Engineer: The starting design is a nanobody against 30S ribosomal protein S9 from a Micrarchaeota archaeon.

Target: MAKKPKVALARGKRKEAIARASVKSGKGRITINGRDWKVYFPDPHFQLYLQDILDIIGKKLNKVDITINVKGGGPVGQLQAVRTAIARGVVEYFGDESLEQQFDQYDKFVLTEDSRRVEPKKDRQKKARAKYQKSYR

Nanobody: EVQLVESGGGLVQPGGSLRLSCAASGYSGRFLIMGWYRQAPGKGREFVAAITLAGFTKYADSVKGRFTISRDNSKNTVYLQMNSLRAEDTAVYYCAASEPGSGEFDYWGQGTQVTVSS

Backbone model:
């Protein structure tokens, strides 16, 4: 019986934001900076961005706990960094090439940084209070 | 230039139904997420529903079971079927779309008025 690594470590980066994920055997808990992921990102749009990759992972998600520490950047950058860190971490944990292909076919920016898509400007008022923001214009 | 144009709004009695459509033009790719927000007089804009390219959906609690979002990926068009309408659903409904890799809604429509009134 081959043993999986006890912990898979992965990093996601979006310019200023860096997320580090630790994926280990567990029961489907996902935490970001010590909080449940839906508490950390309460915005429905942000939750949908993360839920996409979680649904692609499917039932395998119930076999792991994912702990993410994220720093730097704004809420959107952190969201994208966390998204990439989770996806990379899960692919590494399970050694699952089929899952990797599913991510790439869904959205090529899941596993790779979109360097072409820099926040255009205008500084869209991301003076988000706290760590993330629910209101939009 | 990318433009989102909503249609299908109007006046309807309580308990009635409407179907909103939103068509995008000027964008050659596929939006990762399309959705609907609404704004009632004197209130902020609030989330209604969104749908991803893969078909996963999310709804505000206030509309679950009454509203259904769907999309046609070949046309970059999103729909909102609104059933069992209530006076509280009266608002301007805005279409929104997000490009792959964005993490936010990049484009917004001008809005379509929905009025639920006897």
């Amino acid at each position: 019986m081959a043993k999986k690594p006890k912990v898979a470590l992965a990093r996601g980066k979006r310019k200023e934001a860096i997320a580090r994920a630790s994926v280990k055997s567990g029961k489907g808990r996902i935490t970001i900076n010590g909080r449940d992921w839906k508490v950390y990102f309460p915005d429905p749009h942000f939750q949908l961005y993360l839920q996409d990759i979680l649904d692609i992972i499917g039932k395998k998600l119930n076999k792991v706990d994912i702990t993410i520490n994220v720093k730097g950047g704004g809420p959107v950058g952190q969201l994208q960094a966390v998204r990439t860190a989770i996806a990379r971490g899960v692919v590494e944990y399970f050694g699952d090439e089929s899952l990797e292909q599913q991510f790439d076919q869904y959205d090529k920016f899941v596993l790779t940084e979109d360097s072409r898509r820099v926040e255009p400007k205008k500084d869209r008022q991301k003076k988000a209070r706290a760590k993330y923001q629910k209101s939009y214009r | 230039e990318v433009q989102l144009v909503e249609s299908g709004g109007g006046l309807v009695q309580p308990g009635g139904s409407l179907r909103l459509s939103c068509a995008a033009s000027g964008y050659s790719g596929r939006f990762l997420i399309m959705g609907w927000y609404r704004q009632a007089p004197g209130k902020g804009r609030e989330f209604v529903a969104a749908i991803t390219l893969a078909g996963f959906t999310k709804y505000a609690d206030s509309v679950k079971g009454r509203f259904t979002i769907s999309r046609d990926n070949s046309k970059n068009t999103v729909y909102l079927q609104m059933n069992s309408l209530r006076a509280e659903d009266t608002a301007v409904y805005y279409c929104a779309a997000s490009e792959p890799g964005s993490g936010e809604f990049d484009y917004w429509g001008q809005g379509t008025q929905v009025t639920v009134s006897s």

How does it sit?

Analyst: Mostly against helices. Both the structures and the verdicts on binding come from computation, not measurement. Numbering runs sequentially along each chain, not by an antibody scheme.

In CDR1, L32 lies against target Y49 and Y106, and I33 against target H45, L48 and Y49. Framework F47 meets target P44. In CDR2, T52 and K58 hydrogen-bond to target D52 and Q47 respectively, while F56 covers target D52 and D55. CDR3 reaches target H45 through F105 and the backbone of G103 and E104. This design is our first template, the one each step must beat.

Engineer: Does the variant with G103→L and F105→Y lose affinity for the target?

Analyst: Yes, a loss is predicted. In the template, both CDR3 residues engage target H45, G103 by a backbone hydrogen bond and F105 by packing. The variant cannot be placed reliably. Leucine may crowd the loop, but the two changes can't be separated.

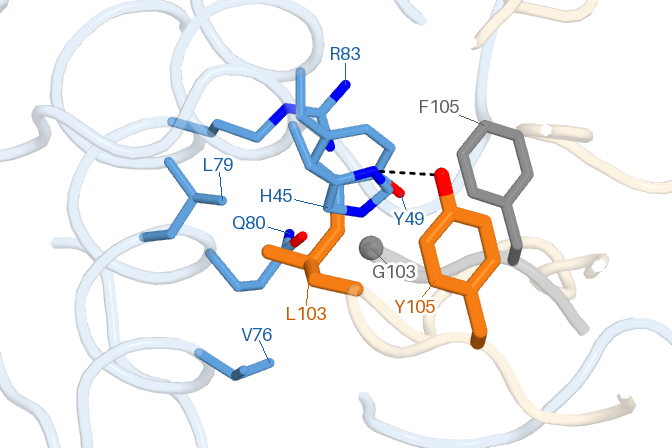
G103→L and F105→Y near target H45, Y49 and V76, with old side chains gray, new ones orange and target residues blue. Dashes in these pictures mark polar contacts in a single prediction; the text follows the consensus of the predictions, so the two can differ.

Engineer: Is S102→E likely to strengthen binding?

Analyst: No, it probably weakens it. S102 in CDR3 only grazes target Y49, V76 and Q80. With glutamate the binding position is uncertain; perhaps a longer, charged side chain suits those uncharged neighbours poorly.

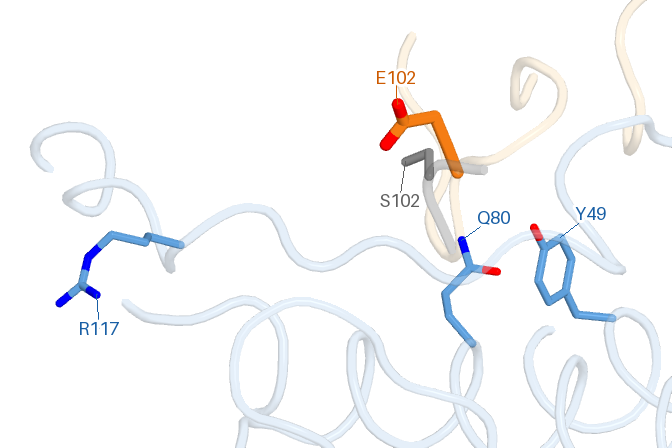
S102→E with target Y49, Q80 and R117.

Engineer: Is the variant with G103→L, F105→A and D106→Y predicted to bind weaker than the template, or stronger?

Analyst: Weaker, most likely, and with no dependable structure. Alanine removes the ring that meets target H45, leucine again replaces the flexible glycine, and D106 has no consistent contact to lose. Any of them could contribute.

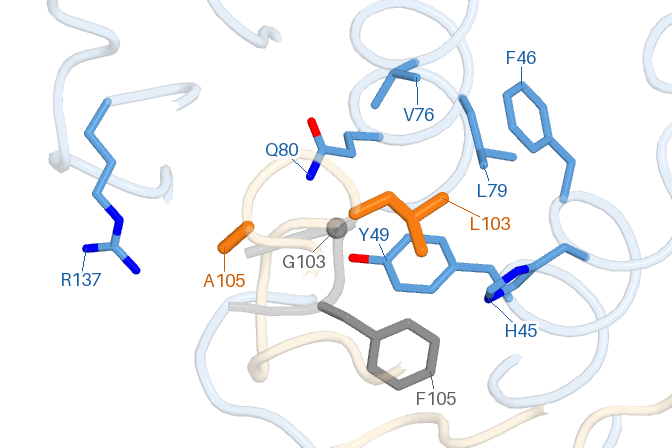
G103→L and F105→A with target H45, F46, Y49 and V76.

Engineer: Does T52→D cost affinity?

Analyst: Yes, the predicted loss is large. The binder's T52 rests against target L48 and hydrogen-bonds to target D52. The variant has no trustworthy placement, plausibly because it sets one carboxylate against another, beside a hydrophobic leucine.

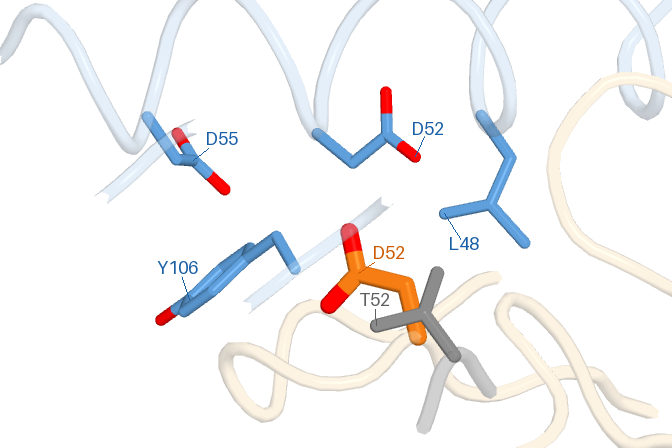
T52→D with target L48, D52 and D55.

Engineer: Are L53→Y, E99→Y and E104→H likely to strengthen binding?

Analyst: No, they probably weaken it. L53 in CDR2 skims target Y106, and E99 in CDR3 has no stable partner. E104 does more, touching target V76 and bonding to target H45 through its backbone. The variant's position is unresolved, so the contacts don't identify a cause.

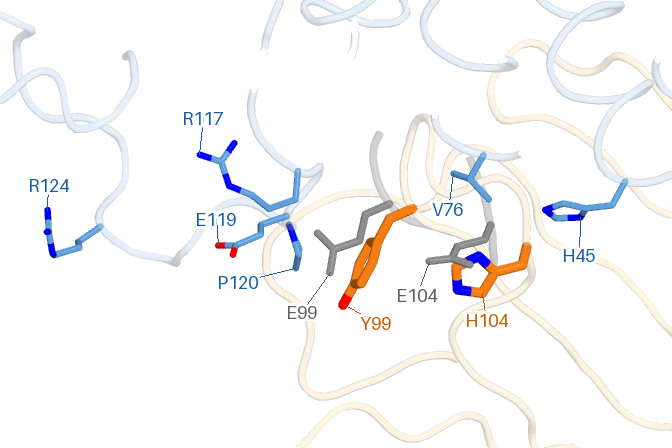
E104→H and E99→Y with target H45, V76, R117 and E119.

Engineer: Would S98→N with F105→W be expected to bind weaker or stronger?

Analyst: Much stronger, most likely, so this becomes the template. S98 only brushes target H45, whereas N98 packs against it and forms a hydrogen bond. W105 keeps the aromatic contact and adds its own hydrogen bond to that histidine, which phenylalanine's ring cannot make. Those gains seem to outweigh losing G103's backbone bond to target H45 and A54's contact with target Y106.

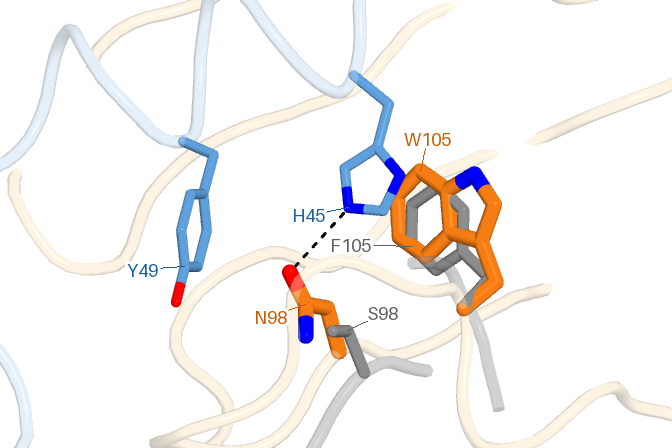
F105→W and S98→N with target H45 and Y49.

Engineer: Does the variant with I33→F and G101→D lose affinity?

Analyst: Yes, heavily, by prediction. I33 nestles among target H45, L48 and Y49, and G101's backbone now bonds to target Q80. No convincing complex emerges. The ring may be too bulky or the charge unwelcome.

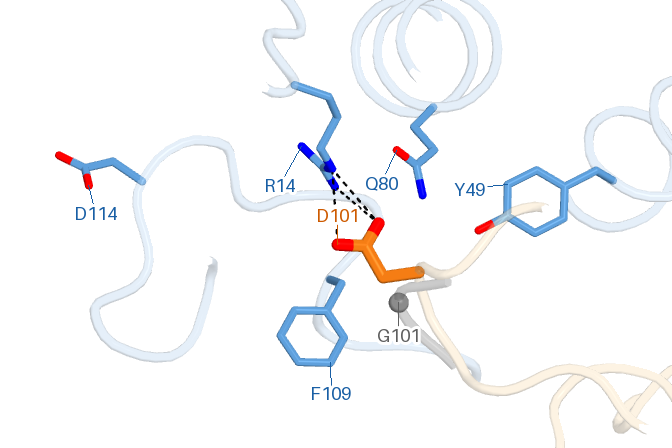
G101→D with target R14, Q80, F109 and D114.

Engineer: Is going back with W105→F, keeping N98, likely to strengthen binding?

Analyst: No, it probably weakens it. Phenylalanine still lies against target H45 but makes no hydrogen bond, and N98 loses both its bond and its packing there. That suggests tryptophan also helps position N98. W105 stays.

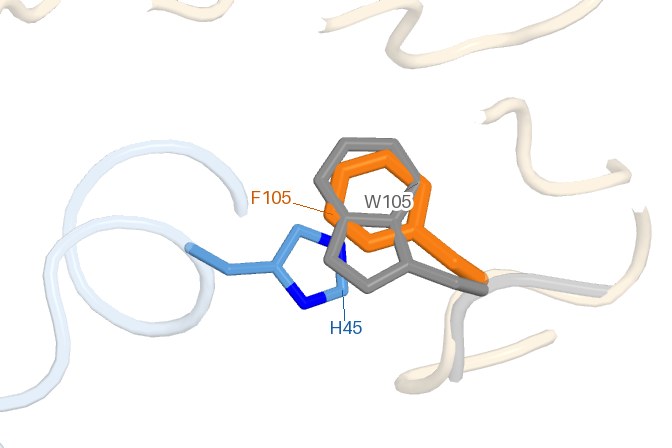
W105→F beside target H45, with the old binder laid onto the new pose.

Engineer: With L32→Y, I51→F and T52→P, is the predicted binding weaker or stronger?

Analyst: Far weaker, most likely. In the template, L32 contacts target Y49 and Y106, while T52 and, faintly, I51 touch target L48. The variant's placement is unreliable. Proline could distort CDR2, though either new ring might also fit badly.

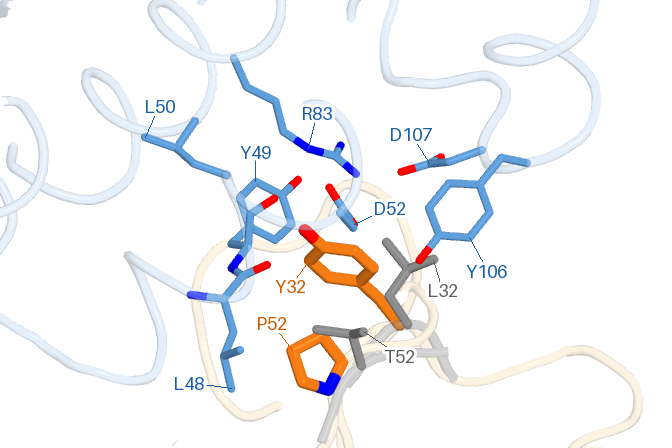
L32→Y and T52→P near target L48, Y49 and Y106, with the variant laid onto the earlier design's pose.

Engineer: Does the F56→R variant lose affinity?

Analyst: No, it is predicted to gain a great deal, and it becomes the template. F56 lies against target Q51 and D55. Arginine keeps those contacts, reaches target L48 and forms a salt bridge with target D55. Its long chain can pack while its positive tip pairs with the acid, which probably explains the gain.

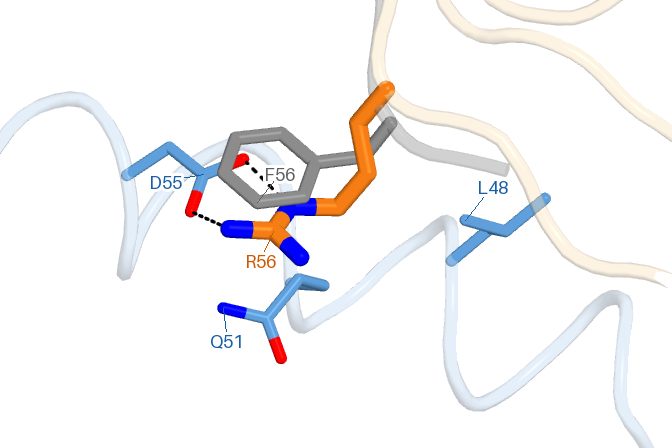
F56→R with target L48, Q51 and D55.

Engineer: Are R56→Y and G101→M likely to strengthen binding?

Analyst: No, they probably weaken it sharply. Tyrosine keeps the packing against target L48, Q51 and D55 but forfeits the salt bridge. M101 retains the backbone bond to target Q80 and adds contact with target F109. The lost charge pair is a likely cause, though methionine may share the blame.

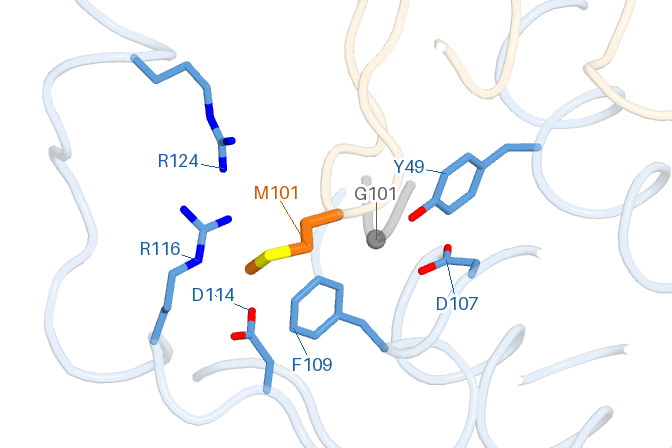
G101→M with target Y49, D107 and F109.

Engineer: Would R56→E with G103→D be expected to bind weaker or stronger?

Analyst: Much weaker, most likely, with no credible placement. Glutamate would face target D55 with the same charge, replacing a salt bridge with repulsion. G103 sits lightly against target H45, F46, Y49, V76, L79 and Q80, a largely hydrophobic hollow that may also reject aspartate.

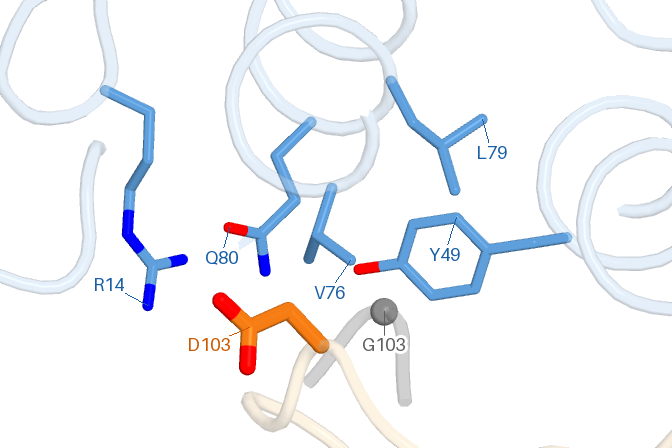
G103→D near target Y49, V76, L79 and Q80, with the variant laid onto the earlier design's pose.

Engineer: Does A50→I cost affinity?

Analyst: Yes, a steep loss is predicted. A50 in CDR2 just reaches target L48, and with isoleucine the complex is poorly defined. A light contact need not mean spare room; the branched side chain may simply not fit.

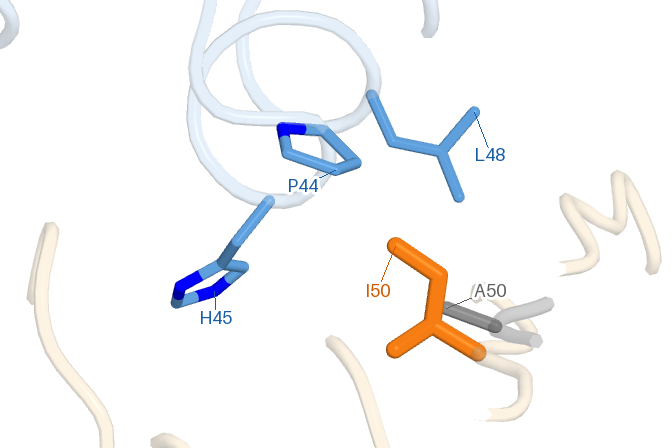
A50→I with target P44, H45 and L48.

Engineer: Is G101→W likely to strengthen binding?

Analyst: No, it probably weakens it. The backbone bond to target Q80 survives and the ring meets target F109 and K122. But the binder shifts, and L32 trades target D107 for target Y49. The added contacts may come at the expense of the overall fit.

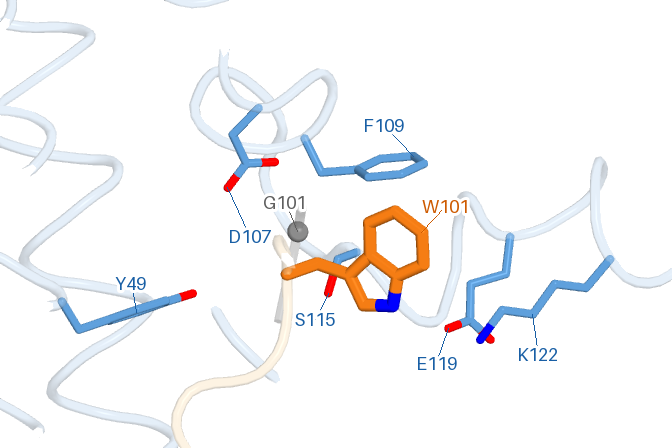
G101→W with target Y49, F109 and K122.

Engineer: With R56 in the template, is the W105→F variant predicted to bind weaker or stronger?

Analyst: Weaker, most likely. Ring packing remains, but neither F105 nor N98 hydrogen-bonds to target H45. The CDR2 salt bridge apparently doesn't make those bonds dispensable.

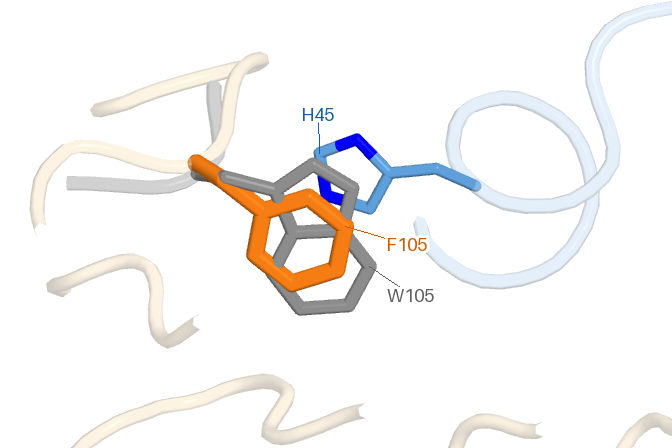
W105→F beside target H45.

Engineer: Does the variant with I33→V, A54→R and R56→F lose affinity?

Analyst: No, it is predicted to gain, and all three changes enter the template. F56 gives up the salt bridge and target L48, keeping contact with target Q51 and D55. Position 54, without a steady contact as alanine, now supplies the bridge to target D55 and packs against target D52 and I56. The backbones of R54 and L53 also bond to target D52.

V33 keeps target H45 and L48 but loses target Y49, and K58 comes near target K38, a like charge. Relocating the arginine plausibly outweighs these costs, though no change is tested alone.

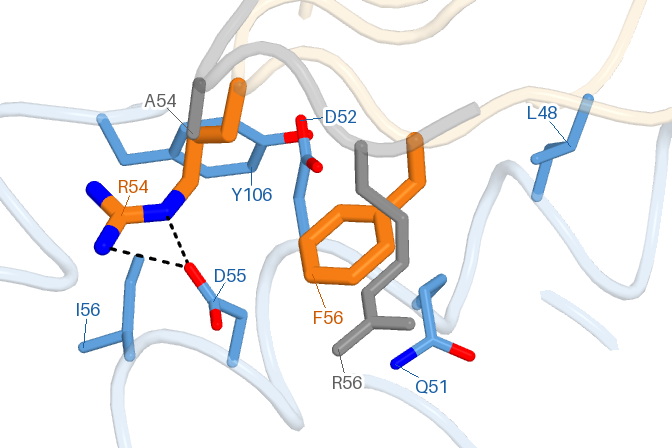
R56→F and A54→R with target Q51, D52, D55 and I56.

Engineer: Is W105→F likely to strengthen binding in this template?

Analyst: No, it probably weakens it again. The ring stays against target H45, while the hydrogen bonds from positions 105 and 98 both disappear. W105 is kept.

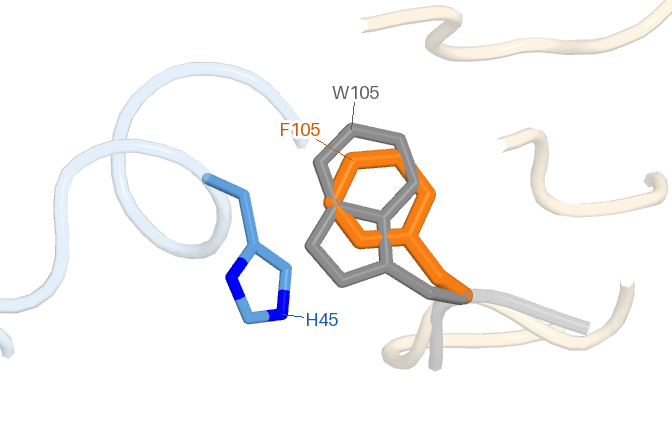
W105→F next to target H45.

Engineer: Which design comes out best overall?

Analyst: The one carrying I33→V, A54→R, S98→N and F105→W, with position 56 back at phenylalanine. Its modelled interface is confident, and it is predicted to bind far better than the start.

Final design: EVQLVESGGGLVQPGGSLRLSCAASGYSGRFLVMGWYRQAPGKGREFVAAITLRGFTKYADSVKGRFTISRDNSKNTVYLQMNSLRAEDTAVYYCAANEPGSGEWDYWGQGTQVTVSS

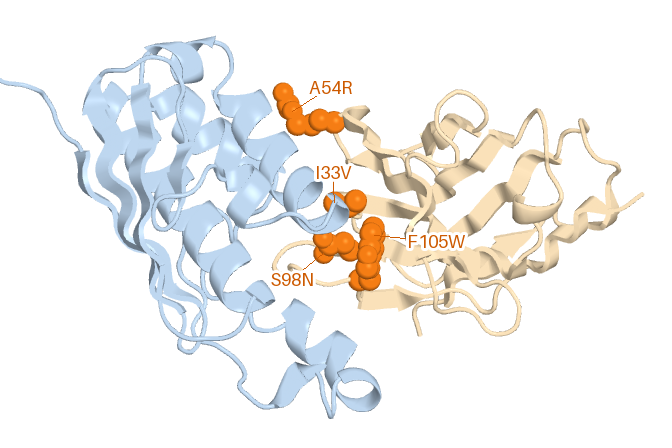
The whole final complex, with the target pale blue, the binder pale orange and side chains that differ from the start as orange spheres.

Engineer: So what does this target want from a binder?

Analyst: The predictions favor hydrogen bonds as well as packing at target H45, supplied by W105 and N98; phenylalanine at 105 falls short in every template tried. They also favor a CDR2 arginine paired with target D55, from position 56 or, in the best design, 54.

Around those anchors, the best design keeps aliphatic side chains at 32 and 33 against target Y106 and L48, T52 bonded to target D52, F56 against target Q51, and F47 and K58 by target P44 and Q47.

The predictions argue against acids facing target D52 and D55, and against enlarging A50, G101 or S102. Glycine also looks safest at 103, although its replacements are only tried alongside other changes.